# Reading a nanobody interface with a Pseudomonas DUF1652 protein

Our starting design is a nanobody, modelled with its CDR3 loop lying along a strand of the target and against a neighbouring helix. The target is a DUF1652 domain-containing protein from Pseudomonas.

Target sequence: MDTLSKLELETVLSSRLPHCTINCLINGDGSLSVEVTGPAADQFTIANIERSHYRGEEGVNRLAREILQEMVLARQASHTL

Starting binder: EVQLVESGGGVVQPGRSLRLSCAASGFTISDYSMHWVRQAPGKGLEWIGNIYYDGDTNYNPSLKSLVTISRDDSTNTLYLQMNSLRAEDTAIYYCARSLHGFLVIYNGRPVFGSWGKGTLVTVSS

Every structure and outcome here is a computed prediction, untested by experiment. Numbering runs sequentially along each chain, without an antibody scheme.

The binder's Leu103, Ile105 and Asn107 pair backbone to backbone with the target's Ala47, Thr45 and Gln43. Binder Phe102 sits between strand and helix, His100 and Val104 lean on the helix, and Tyr106 reaches target Asp42 and Phe44. Binder Trp47, Asn50, Asn58 and Gly101 gather around target Asn48.

Each step mutates the incumbent, the best binder so far, and only improvements carry forward.

## Step 1: N107D

Is this binder improved by N107D?

Prediction: It appears not; binding hardly changes.

Binder Asp107 keeps asparagine's hydrogen bonds to the backbone of target Gln43 but stops touching target Asp42. The preserved strand pairing probably matters more than that contact.

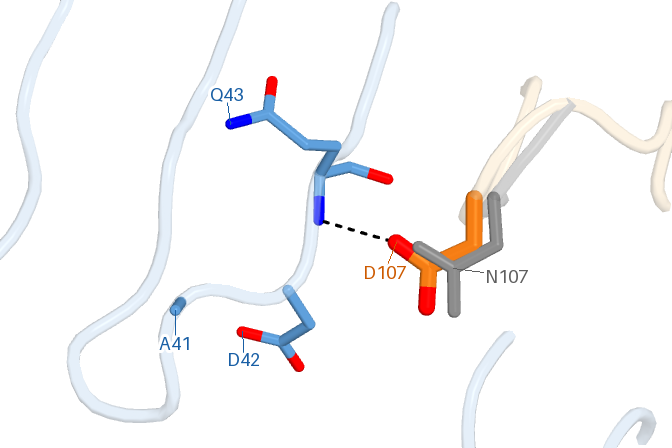
N107D near target Ala41, Asp42 and Gln43, with the old side chain gray, the new one orange and target residues blue. Here and below, any dashes link polar atoms that lie close in one sampled model; some don't hold up in repeat predictions, and the text doesn't count them.

## Step 2: R109I

Does R109I strengthen or weaken the complex?

Prediction: It does neither.

Neither arginine nor isoleucine at this CDR3 position keeps a lasting hold on the target, which may be why the positive charge is dispensable.

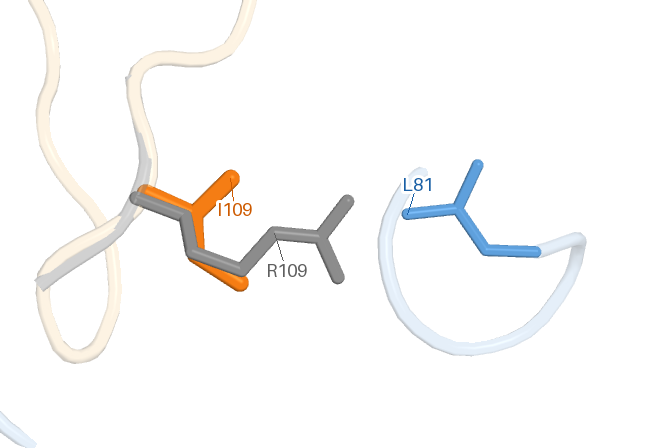
R109I with target Leu81.

## Step 3: F112L

Is F112L something we would regret ordering?

Prediction: Probably; binding gets worse.

Binder position 112 makes no persistent target contact before or after, so contacts cannot explain the loss. Perhaps the aromatic ring supports the shape of CDR3.

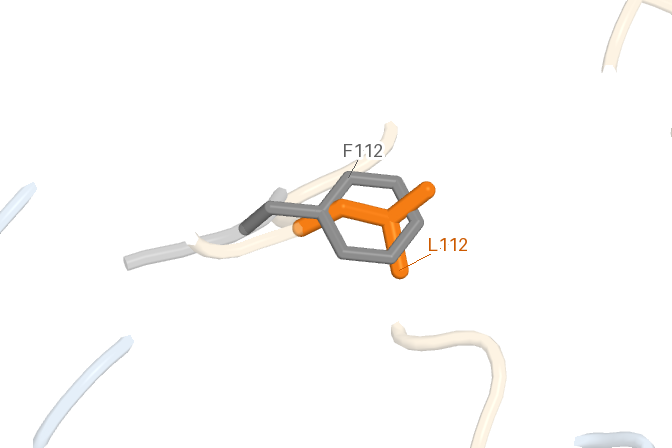
F112L, with no target residue near enough to draw.

## Step 4: N58S and V104I

With N58S and V104I, would the binder hold the target more firmly?

Prediction: No, about as firmly as before.

In CDR2, Ser58 preserves the hydrogen bond to target Asn48. The larger binder Ile104 still meets target Glu70 and also reaches Ile46, while binder His100 loses hold of target Gln69. Gain and loss may cancel.

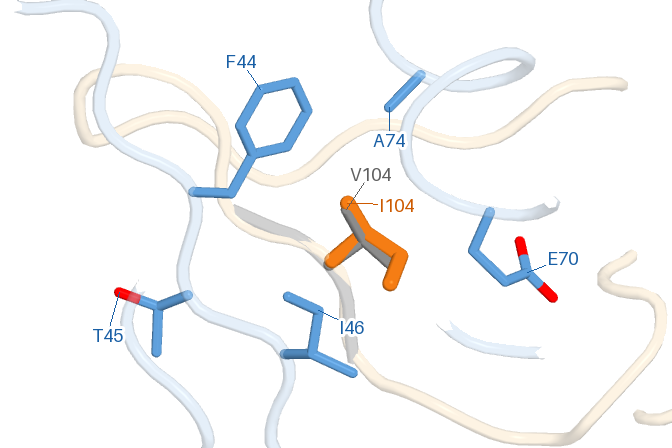
V104I among target Phe44, Ile46, Glu70 and Ala74.

## Step 5: N58S

Does N58S alone damage binding?

Prediction: It doesn't; binding is stable.

Serine, like asparagine, hydrogen-bonds to target Asn48, so either small polar side chain seems adequate.

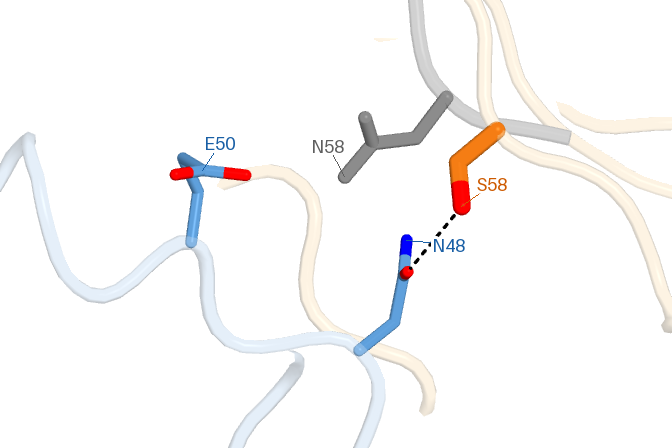
N58S beside target Asn48 and Glu50.

## Step 6: Y52V

Is the binder improved by Y52V?

Prediction: It appears not; binding stays much the same.

Tyr52 in CDR2 only grazes target Asn48, Glu50 and His53, and valine makes no lasting contact. Binder Asn50, Asn58 and Gly101 also lose their hydrogen bonds to target Asn48, suggesting that this polar network contributes little.

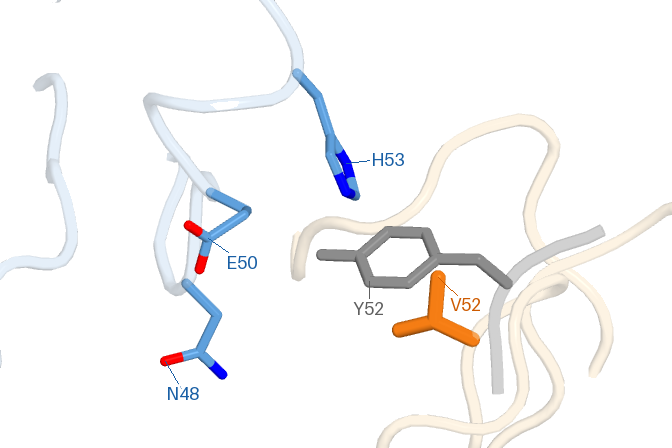
Y52V near target Asn48, Glu50 and His53.

## Step 7: I105V and F112V

Do I105V and F112V together strengthen or weaken the complex?

Prediction: They weaken it greatly.

In the incumbent, Ile105 pairs with target Thr45 and Phe112 lies off the interface. The mutant cannot be placed reliably, so we have no new contacts to read. Step 3 makes position 112 a suspect, but we cannot separate these mutations.

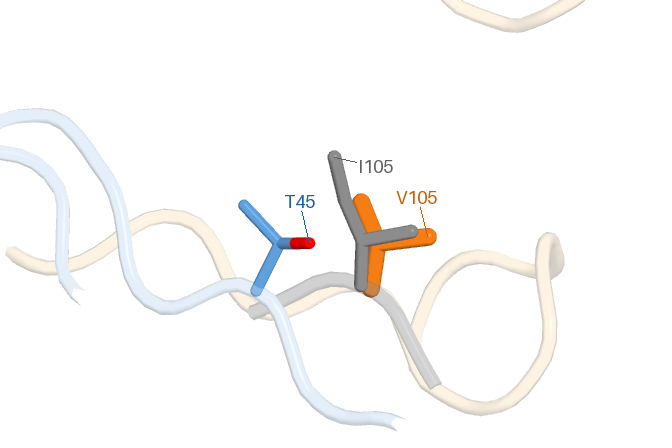
I105V beside target Thr45.

## Step 8: H100Y and V104I

Would we regret ordering H100Y with V104I?

Prediction: No, the pair improves binding.

Like histidine, binder Tyr100 lies against target Glu66, Gln69 and Glu70, keeping the hydrogen bond to Gln69 though not histidine's bond to Glu70. Binder Ile104 adds hydrophobic contact with target Ile46.

Since V104I brings no gain in step 4, the broader ring on the helix may be what helps, but H100Y is not tested alone. Both mutations enter the incumbent.

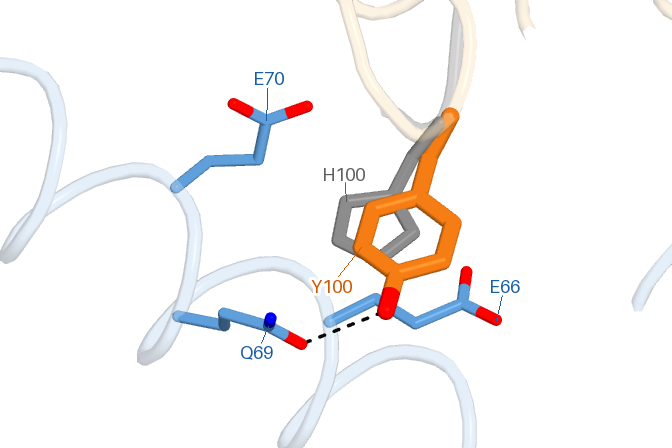
H100Y against target Glu66, Gln69 and Glu70.

## Step 9: F102Y

With F102Y, would the binder hold on more firmly?

Prediction: No, less firmly.

Binder Phe102 nestles among target Ile46, Ile49, Tyr54, Leu63, Glu66, Ile67 and Glu70. Tyrosine hydrogen-bonds to Glu66 but stays packed only against Ile46, Ile49 and Leu63, and binder Tyr100 loses its packing against target Gln69. A hydroxyl seems to fit poorly in this largely hydrophobic pocket.

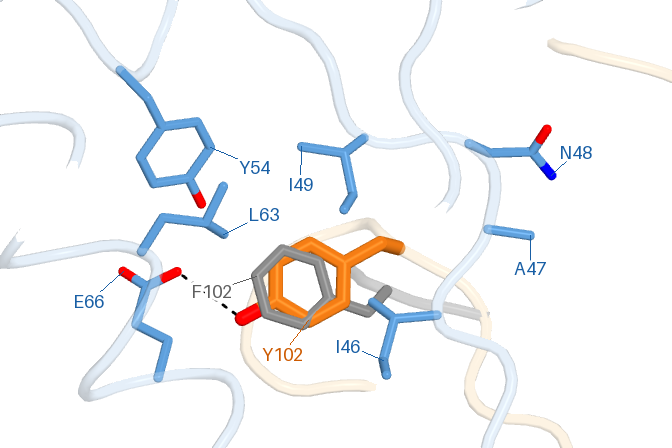
F102Y among target Ile46, Ile49, Tyr54, Leu63 and Glu66.

## Step 10: Y52R

Does Y52R damage binding?

Prediction: It doesn't; binding holds steady.

In this incumbent, Tyr52 bonds to the backbone of target Asn48 and touches His53. Arginine instead hydrogen-bonds to His53, while binder Asn50 and Asn58 let go of target Asn48. Again, this polar patch looks tolerant.

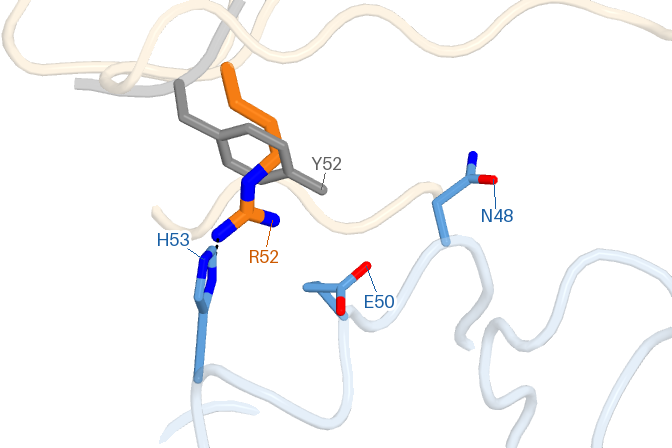
Y52R near target Asn48, Glu50 and His53.

## Step 11: V111L

Is the binder improved by V111L?

Prediction: It appears not; binding is essentially unchanged.

Leucine rests on target Ala74 as valine does. Binder Ile104 gains target Phe44, while binder Asn50, Phe102 and Tyr106 lose contacts with target Asn48, Tyr54 and Ser78, respectively. The extra bulk seems merely to rearrange the interface.

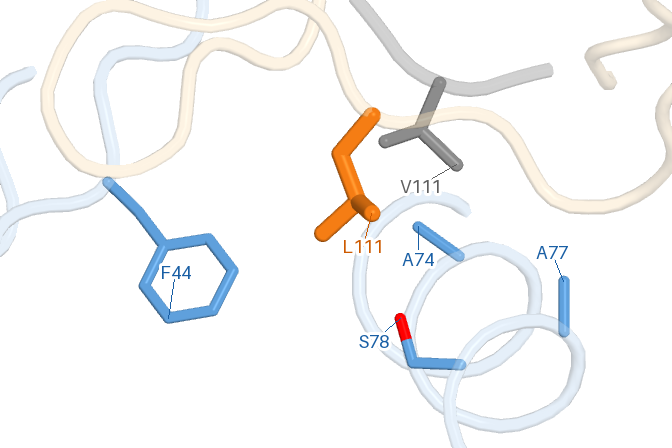
V111L near target Phe44, Ala74, Ala77 and Ser78.

## Step 12: L103T

Does L103T strengthen or weaken the complex?

Prediction: It weakens it severely.

Binder Leu103 pairs with the backbone of target Ala47 and rests against that residue. With threonine, no dependable bound arrangement emerges. Threonine is smaller, more polar and branched nearer the backbone, so this position may need leucine's shape as well as its hydrophobicity.

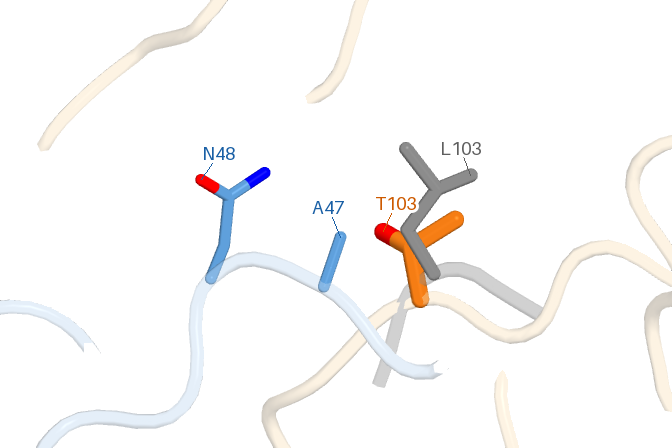
L103T beside target Ala47 and Asn48.

## Step 13: F102L

Is F102L a mutation we would regret ordering?

Prediction: Probably; binding worsens.

Binder Leu102 retains much of the pocket but no longer reaches target Ile49 or Tyr54. Hydrogen bonds to target Asn48 also vanish, though step 6 tolerates that loss. Leucine likely fills the pocket less fully than phenylalanine.

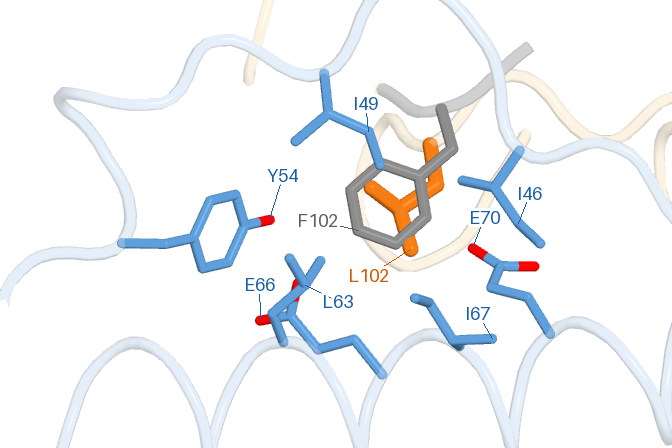
F102L among target Ile46, Ile49, Tyr54, Leu63 and Ile67.

## Step 14: I105Y

Given I105Y, would the binder grip the target more firmly?

Prediction: Yes, more firmly.

Binder Tyr105 keeps the backbone pairing with target Thr45 and now also lies against that residue. Binder Phe102 gains a backbone hydrogen bond to target Glu70, and binder Ile104 reaches target Phe44, although contacts with target Tyr54 and Ser78 lapse. A ring covering the paired strand plausibly steadies it. I105Y joins the incumbent.

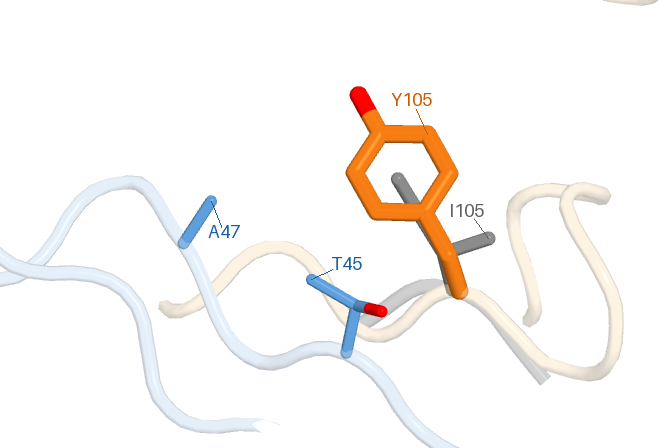
I105Y beside target Thr45 and Ala47.

## Step 15: S98N and F102K

Do S98N and F102K damage binding?

Prediction: They do; binding suffers badly.

Binder Ser98 only brushes target Glu70, whereas binder Phe102 fills the pocket. The mutant yields no trustworthy placement. Putting lysine's charge among hydrophobic residues is the likelier cause, though S98N may contribute.

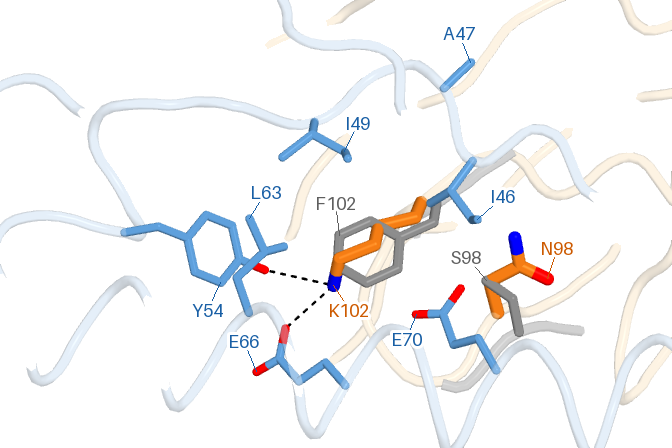
F102K and S98N with target Ile46, Ile49, Leu63, Glu66 and Glu70.

## Step 16: P110L

Is the binder improved by P110L?

Prediction: It appears so.

Neither proline nor leucine consistently touches the target, and binder Phe102 loses its backbone bond to target Glu70, so contacts leave the gain unexplained. Removing proline's constraint may let CDR3 settle more comfortably. P110L carries forward.

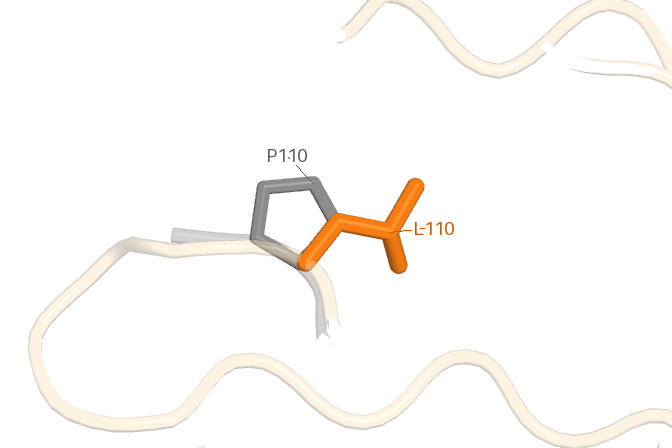
P110L, with no target residue close enough to show.

## Step 17: L103I

Does L103I strengthen or weaken the complex?

Prediction: It weakens it.

Binder Ile103 keeps leucine's backbone pairing with target Ala47 and its contact with Ala47 and Asn48. Elsewhere, binder Tyr52 gains target His53, but binder Tyr100 loses a backbone bond to target Glu70, and binder Ile104 leaves target Phe44. Isoleucine, like threonine, branches at the beta carbon, which may nudge the loop out of position.

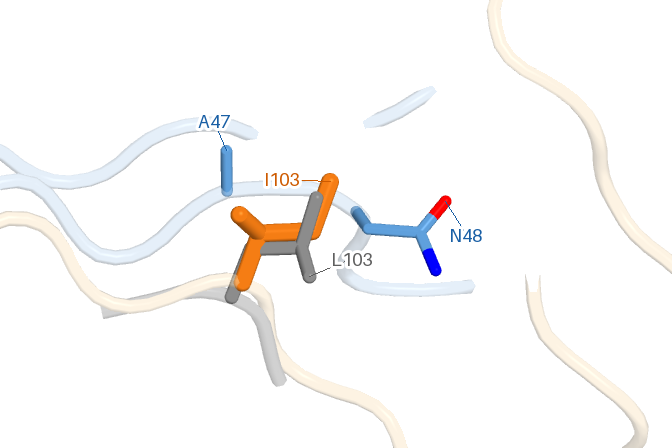
L103I beside target Ala47 and Asn48.

## Step 18: N58S

Would we regret ordering N58S on the present incumbent?

Prediction: Not really; binding is about the same.

As in step 5, serine takes over asparagine's hydrogen bond to target Asn48. The incumbent keeps Asn58.

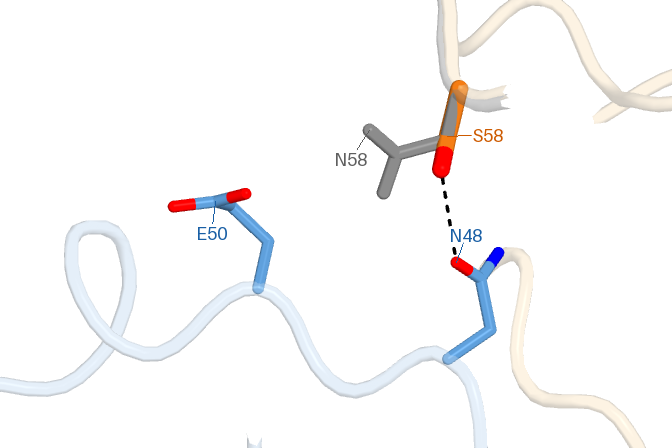
N58S near target Asn48 and Glu50.

## What this target wants

The best design carries H100Y, V104I, I105Y and P110L. It is predicted to bind far better than the start, with a confidently modelled interface.

Final binder: EVQLVESGGGVVQPGRSLRLSCAASGFTISDYSMHWVRQAPGKGLEWIGNIYYDGDTNYNPSLKSLVTISRDDSTNTLYLQMNSLRAEDTAIYYCARSLYGFLIYYNGRLVFGSWGKGTLVTVSS

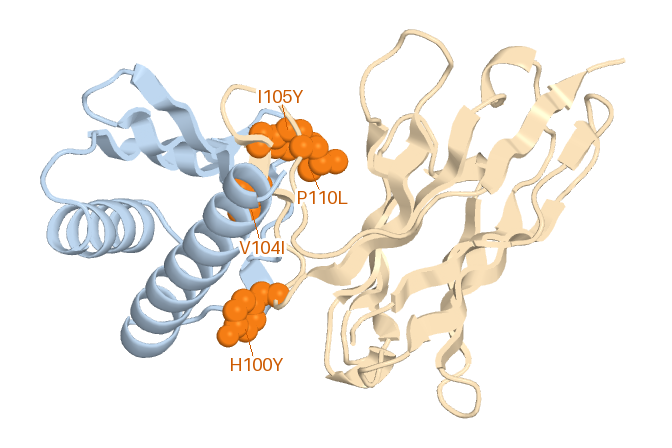
The whole final complex, with the target pale blue, the binder pale orange and side chains that differ from the start as orange spheres.

The predictions favor a CDR3 that pairs its backbone with target Gln43, Thr45 and Ala47 while filling the hydrophobic space between strand and helix. On the binder, that means phenylalanine at 102 for the pocket, leucine at 103 and tyrosine at 105 along the strand, and, as a pair, tyrosine at 100 on the helix with isoleucine at 104. Binder Tyr106 contacts target Asp42 and Phe44, but its alternatives are untested.

Away from the interface, the predictions favor binder Leu110 and Phe112, possibly for loop shape. Binder positions 52, 58, 107, 109 and 111 accept the substitutions tried without benefit. The changes to avoid, on these predictions, are a hydroxyl, a smaller side chain or probably a charge at 102, beta branching at 103, and loss of the ring at 112.